User: The target is a dihydrodipicolinate synthase family protein from Bacillaceae.

Target sequence: MLKEPFHIAVPTAFFEDESINIQGTIDHIRYLYKQGVKSVLVCGTTGEQHSLNSNEKIEILDRIVTEKELINNMEIIFGVSSIRQKEAEELAKNIRDTNISGILLGYPPYILPTQAEALIYTKTIINHCKKPTILYNNPNRTGFDLSPDKTHYYKVF

Starting binder: MSKEELIKELEESLEESEEIVDEAIENGEENAEPVVAIPDEPVYLKFIASNMTPEQLRNTYELAKEISKDIIEDLLQ

Folding the sequences together gives this model.
């Protein structure tokens, strides 16, 4: 069960050539940990759902799970969403046997599933990861359009 | 926890979440965070619903309810 009321979003860090900076991402989580932050959300923004491919998300996940001080002493929530369901399923499978505290699951903003389709999709993902799940639903959003201030405010909730 | 206790806890959580959704709709709120959870269970659902109509809020709650029931049924097999 997730115990923390607030989740601080940690954006994925990138190098100038737009490749992912995994160490920079981990350093940000560690900084927040040292500041007394108890719950973070990784790979959970709408922009990251489109800007990161499946392999990049798995690389971030694999590195986080090796950071034993962080993962054993923080709630780490991992964003699980993809335009392609099989990619979200693969990520969920990789999360299952880890100490990841939970997932954030969103539906693609460009696809409006029926209620039945949403049920099947959500059940499939949860059954793969067996983790506490935060459902994020904002049907009127169209892509990554939140300002940095609004994004940080929303995720600090 | 027994099968009967799990079902009772789920039903109580669903009732509380429905009250949150009903209150949000009555007050004209577009955002709600109902929680469908069973203490000490692997199923924990929290909705972050933003910019929703009353119908969309209700549909989101119905989705969480169906997921929670299916997961509990799977645990009780």
């Amino acid at each position: 069960m997730l115990k923390e009321p607030f989740h601080i979003a940690v954006p994925t860090a990138f190098f100038e050539d737009e490749s992912i900076n995994i160490q920079g991402t981990i350093d940000h989580i560690r900084y927040l940990y040292k500041q007394g932050v108890k719950s973070v959300l990784v790979c959970g923004t709408t922009g990251e759902q489109h800007s990161l491919n499946s392999n990049e998300k798995i690389e971030i996940l694999d590195r986080i799970v090796t950071e034993k001080e962080l993962i054993n002493n923080m709630e780490i929530i991992f964003g699980v969403s993809s335009i392609r369901q099989k990619e979200a399923e693969e990520l969920a499978k990789n999360i299952r046997d880890t100490n990841i505290s939970g997932i954030l699951l969103g539906y693609p903003p460009y696809i409006l599933p029926t209620q039945a389709e949403a049920l099947i999709y959500t059940k499939t993902i949860i059954n793969h990861c067996k983790k506490p799940t935060i459902l994020y639903n904002n049907p009127n959003r169209t892509g990554f359009d939140l300002s940095p201030d609004k994004t940080h405010y929303y995720k600090v909730f | 926890m027994s099968k009967e206790e799990l079902i009772k806890e789920l039903e109580e959580s669903l009732e509380e979440s429905e009250e949150i959704v009903d209150e949000a709709i009555e007050n004209g709120e577009e955002n709600a965070e109902p929680v469908v959870a069973i203490p000490d269970e692997p199923v924990y659902l929290k909705f972050i619903a933003s910019n929703m109509t009353p119908e969309q809020l209700r549909n989101t709650y119905e989705l969480a309810k169906e997921i929670s029931k299916d997961i509990i049924e799977d645990l009780l097999q």

Model: Every structure and binding effect described here is predicted by computation, not measured.

User: What do S50R, in the binder's second strand, and D70E, in its second helix, do?

Model: Computed binding goes up greatly, and this design becomes the template. The starting binder has no reliable placement. Now Arg50 forms a backbone hydrogen bond with target Asn137 and rests against Asn138, while Glu70 lies against target Leu119 and forms a salt bridge with Lys123. Glutamate's extra reach may help, but neither change is isolated.

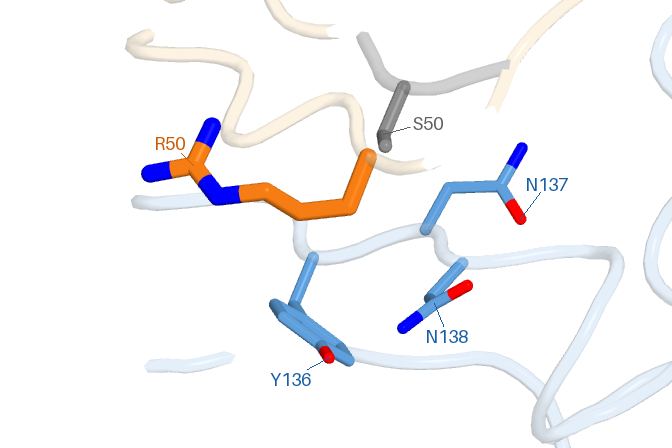
S50R beside target Tyr136, Asn137 and Asn138, with the old side chain gray, the new one orange and target residues blue. These views use one predicted model apiece and draw its polar contacts as dashes; only those that persist from model to model count as bonds in the text.

User: What about A32V and E33Q, in a binder loop?

Model: The design is predicted to bind much worse and has no dependable placement. Neither original residue steadily touches the target, so contacts don't explain this.

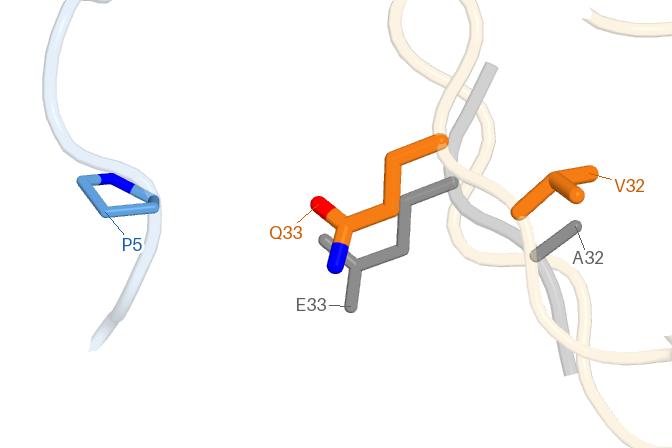
A32V and E33Q near target Pro5.

User: And L45M with K46Q, in the second strand?

Model: This is a large predicted loss, with the binding mode left uncertain. In the template, Leu45 rests on target Thr133. Lys46 pairs its backbone with target Thr133 and Leu135, lies against Ile134, and hydrogen-bonds to His7 and the Pro5 backbone. The shorter, uncharged glutamine may not sustain that network, though L45M could also contribute.

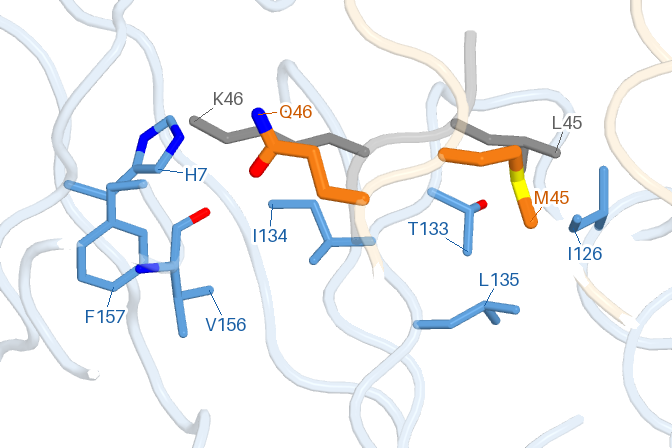
L45M and K46Q near target His7, Thr133, Ile134 and Leu135.

User: How does R50A fare alongside E55G, in the second helix?

Model: The modelled interaction gets much weaker. Where Arg50 hydrogen-bonds to target Asn137 and leans on Asn138, Ala50 only grazes that stretch. Gly55 gives up a faint target contact, and binder Ala37 comes away from target Met1. A long side chain may steady the strand's end, but glycine could also loosen the helix.

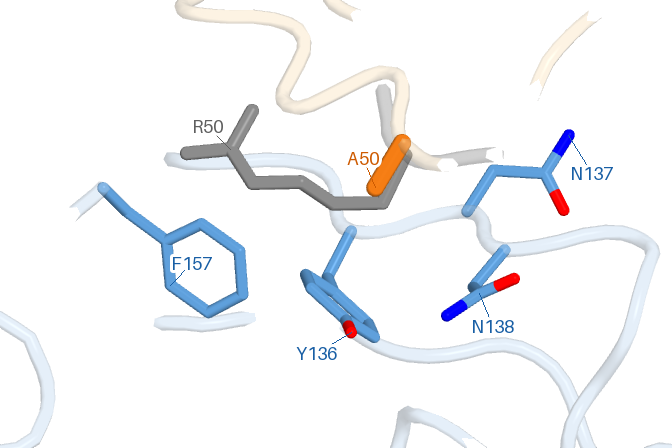
R50A beside target Tyr136, Asn137 and Asn138.

User: What happens with K46L and F47V, in the second strand?

Model: They are expected to hurt badly, leaving no clear docking position. Leucine cannot make the side-chain hydrogen bonds available to Lys46, and valine is much smaller than Phe47, which rests on target Leu135. Either could matter.

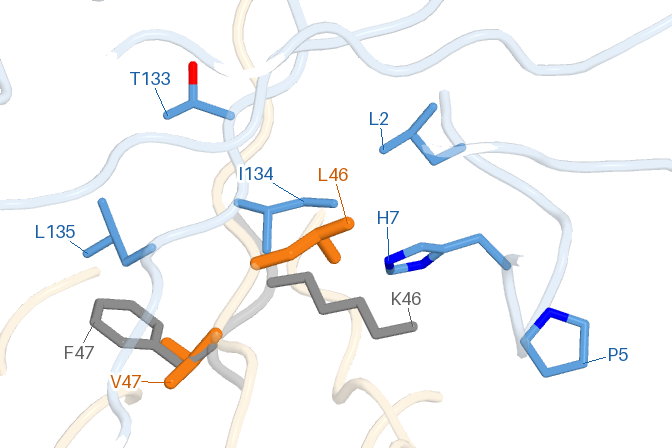
K46L and F47V near target Pro5, His7 and Leu135.

User: Suppose I38E in the first strand, R50E in the second and L75N in the second helix come together?

Model: Computed binding drops sharply, and the placement becomes unreliable. Ile38 and Leu75 have no steady target contact, whereas Arg50 sits against target Asn137 and Asn138. That makes its charge reversal the likeliest cause, though this is an inference.

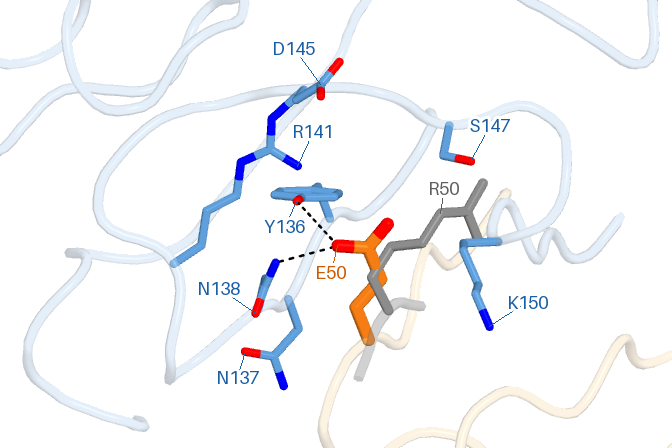
R50E near target Asn137, Asn138 and Asp145.

User: How about I48L in the second strand, with N59Q and E66L in the second helix?

Model: The predicted loss is large, and no convincing complex forms. Ile48 lies on target Ile134 and Tyr136 and pairs its backbone with Leu135 and Asn137. Asn59 brushes target Gln115, and Glu66 rests on Leu119. With both strand and helix altered, the cause cannot be singled out.

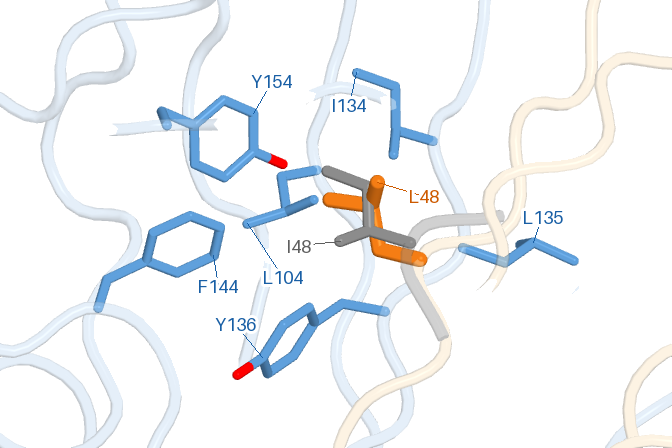
I48L near target Ile134, Leu135 and Tyr136.

User: What does L75N do alone?

Model: Computed binding stays about the same. Leu75 has no steady partner, and the polar Asn75 merely skims target Lys130. The template keeps leucine.

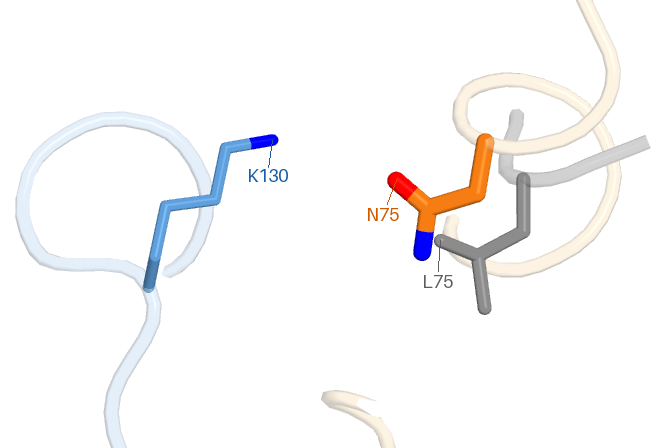
L75N beside target Lys130.

User: And F47L alone?

Model: The modelled interaction is essentially unchanged, so the template stays. Leucine rests on target Leu135 as phenylalanine does, suggesting that the ring is dispensable. Binder Leu45 also reaches target Leu135 and binder Thr60 hydrogen-bonds to target Asn137, while binder Ala37 leaves target Met1.

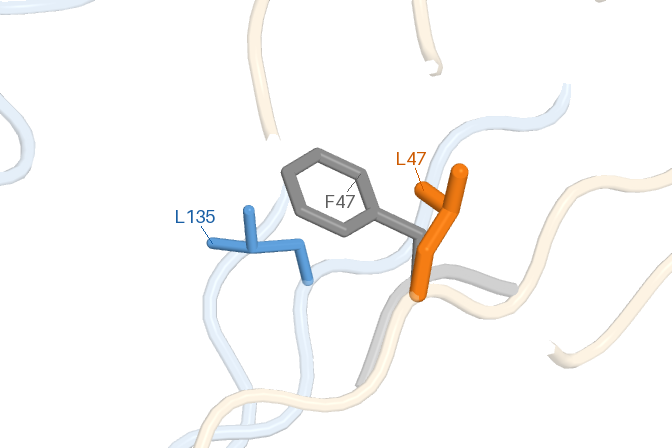
F47L beside target Leu135.

User: What if I38E, F47L and L75N are combined?

Model: This design is predicted to bind better and becomes the template. Glu38, Leu47 and Asn75 lightly touch target Met1, Leu135 and Lys130, respectively. Binder Asp40 replaces Ala37 against target Met1 and hydrogen-bonds to its backbone, and the Thr60 bond to target Asn137 appears again. F47L and L75N are each neutral alone, so the gain may come from I38E or from the combination. It also strengthens the suspicion that R50E caused the earlier predicted loss.

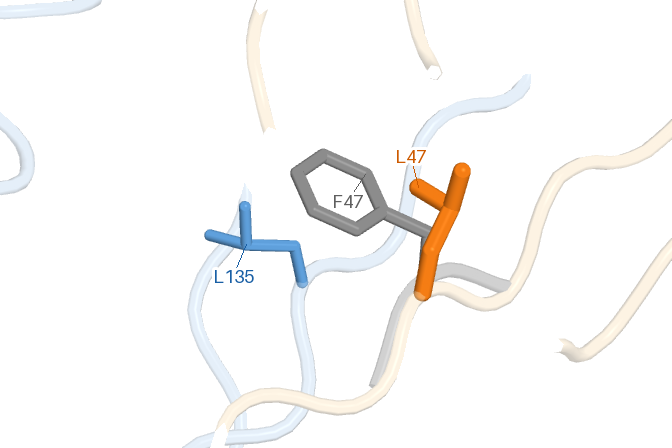
F47L, one of this design's changes, beside target Leu135.

User: What does P39V do in the first strand?

Model: Computed binding goes up, and the template now includes Val39. Pro39 has no steady target contact, while valine grazes target Met1 and binder Asp40 loses its hold there. These contacts don't explain the gain. Valine may simply suit a strand better, since proline restricts the backbone and lacks an amide hydrogen.

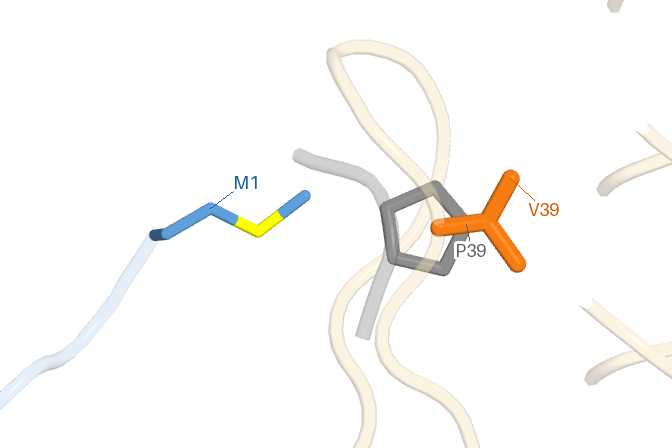
P39V beside target Met1.

User: And A64R, in the second helix?

Model: It is expected to hurt greatly, and the binder no longer docks reliably. Ala64 sits just within reach of target Leu135. A long, charged arginine probably fits poorly beside that hydrophobic residue.

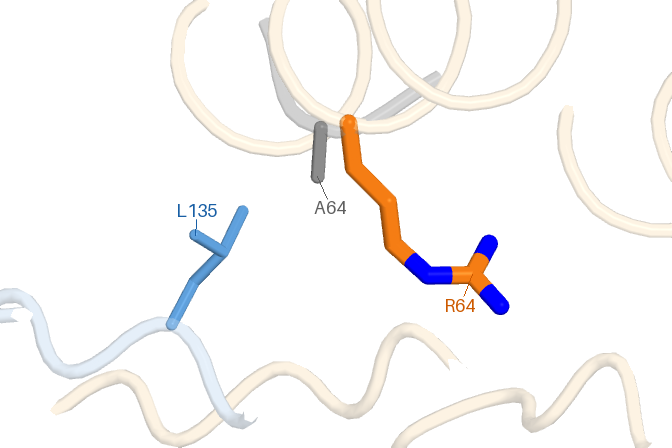
A64R beside target Leu135.

User: What about V43L and K46Y in the second strand, with D74S in the second helix?

Model: The modelled interaction weakens severely, with no trustworthy placement. Val43 only brushes target Met1, but the other changes remove Lys46, which hydrogen-bonds to target Pro5 and His7, and Asp74, which forms a salt bridge with target Lys123 and a hydrogen bond with Asn127. Losing either polar anchor could be responsible.

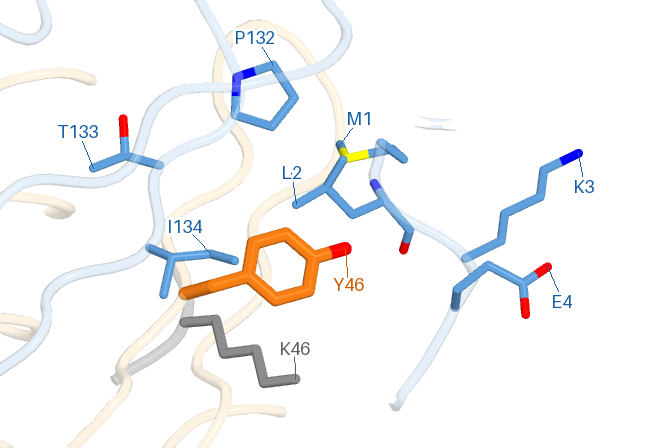
K46Y, laid onto the template's pose, near target Glu4, Pro132, Thr133 and Ile134.

User: How do E70Q, I71E and D74L fare in the second helix?

Model: Computed binding falls steeply, and the arrangement becomes uncertain. Glu70 and Asp74 both form salt bridges with target Lys123, which their neutral replacements cannot do. Ile71 nestles against target Lys123 and Ile126, where a charge may be unwelcome. Their separate effects are unknown.

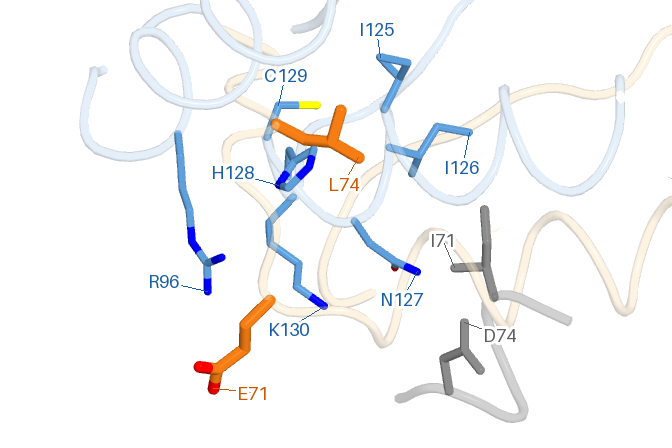
I71E and D74L, laid onto the template's pose, near target Ile126, Asn127 and Lys130.

User: And V43L, I48N and A49L, all in the second strand?

Model: The design is predicted to bind far worse, without a well-defined complex. Val43 and Ala49 only graze target Met1 and Asn137, while Ile48 lies on Ile134 and Tyr136 within the paired strands. Asparagine's weak preference for strands, or added bulk at the other positions, might disturb that pairing.

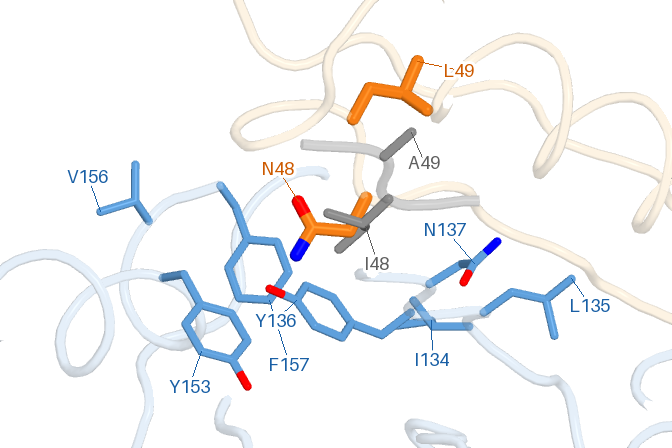
I48N and A49L near target Ile134, Tyr136 and Asn137.

User: What comes of M52A, in the loop after that strand, with N59A?

Model: They bring a predicted loss. Met52 covers target Asn137 and Pro139, whereas alanine just reaches Pro139. The backbone hydrogen bond from position 59 to target Gln115 fades to a light touch. Binder Thr60 settles against target Asn137, but binder Asp74 and Asn75 lose their bonds to target Asn127 and Lys130. The smaller side chains may let the helix shift.

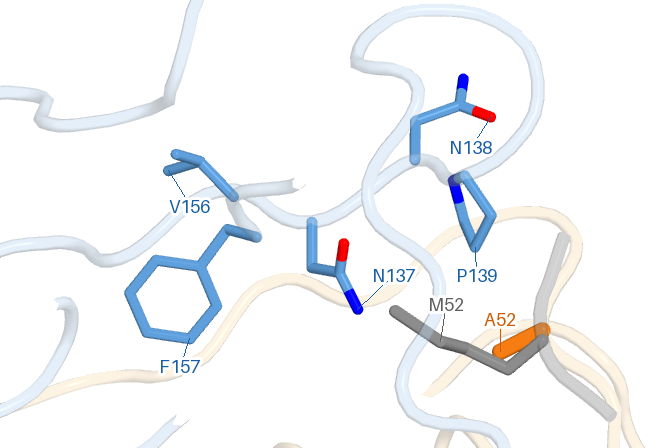
M52A near target Asn137, Asn138 and Pro139.

User: What about Y44N and K46F in the second strand, plus T60S in the second helix?

Model: Computed binding goes down heavily, leaving the placement in doubt. Tyr44 spreads across target Met1, Leu2 and Pro132, a surface asparagine is probably too small to cover. Phenylalanine lacks the hydrogen-bonding tip of Lys46. Serine retains a hydroxyl like that of Thr60, which bonds to target Asn137, so the strand changes seem likelier causes.

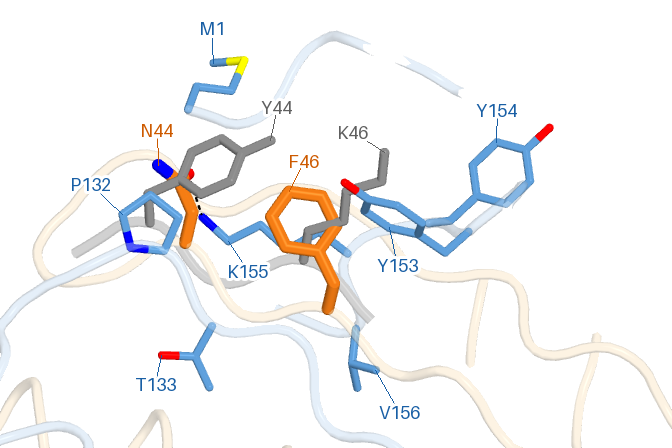
Y44N and K46F near target Met1, Pro132 and Thr133.

User: And S68A, in the second helix?

Model: Predicted binding holds about level, and the template keeps serine. Neither side chain steadily touches the target. Hydrogen bonds from binder Asn59 to target Gln115 and binder Asn75 to target Lys130 disappear, suggesting that they matter little.

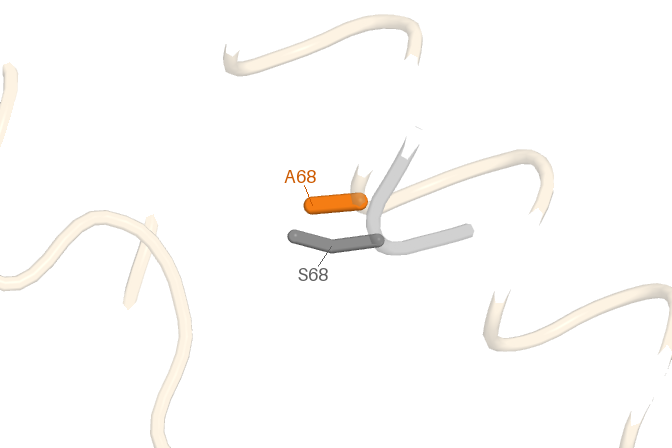
S68A, with no target residue close enough to draw.

User: What do E33N, in the loop, and I48E, in the second strand, do?

Model: The modelled interaction is about as strong as before, so neither is kept. Asn33 drops a faint contact with target Pro5. Glu48 preserves isoleucine's backbone pairing and its contacts with target Ile134 and Tyr136. It also hydrogen-bonds to target His7, while binder Lys46 loses that bond and binder Asn75 loses its bond to target Lys130. Position 48 apparently need not be hydrophobic.

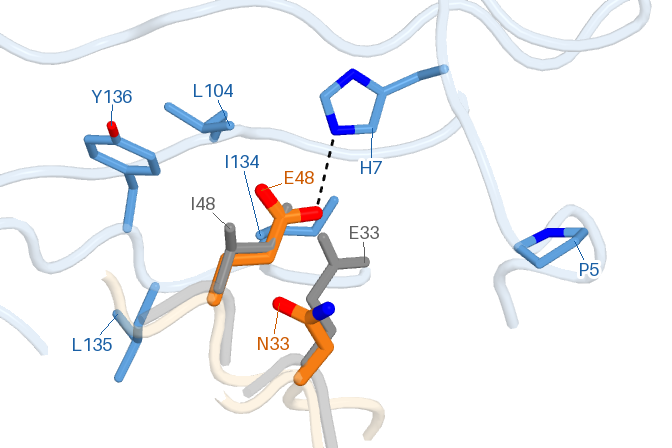
E33N and I48E near target Pro5, His7, Ile134 and Tyr136.

User: Which design is best overall, and what does this target want?

Model: The best carries I38E, P39V, F47L, S50R, D70E and L75N. It is predicted to bind far better than the start, with a confidently modelled interface.

Final binder: MSKEELIKELEESLEESEEIVDEAIENGEENAEPVVAEVDEPVYLKLIARNMTPEQLRNTYELAKEISKEIIEDNLQ

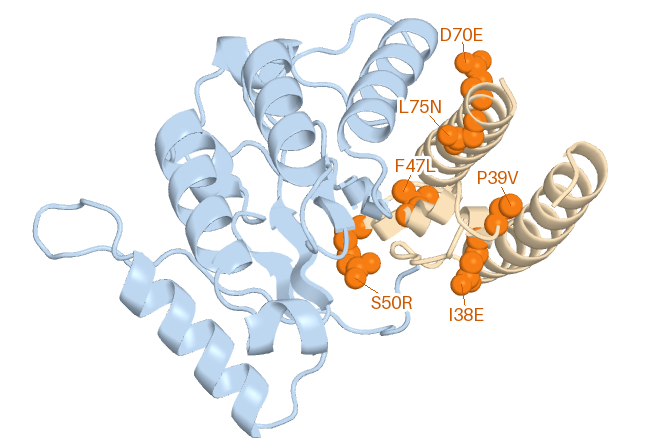
The whole final complex, with the target pale blue, the binder pale orange and side chains that differ from the start as orange spheres.

The predictions favor a binder strand whose positions 44, 46, 48 and 50 pair through the backbone with target Thr133, Leu135 and Asn137. Its preferred side chains are a broad Tyr44, a hydrogen-bonding Lys46, leucine or phenylalanine at 47, isoleucine or glutamate at 48, and a long Arg50. Just beyond it, Met52 covers target Pro139, while the first strand does better with valine than proline at 39.

They also favor a binder helix that lays hydrophobic Leu63, Ile67 and Ile71 along target Leu119, Thr122 and Ile126, with acidic Glu70 and Asp74 meeting target Lys123.

The clearest thing to avoid is arginine in place of the small Ala64. Replacing Lys46 or Arg50, shrinking Tyr44 or Met52, and removing the acids at 70 and 74 also accompany predicted losses, though always alongside other changes.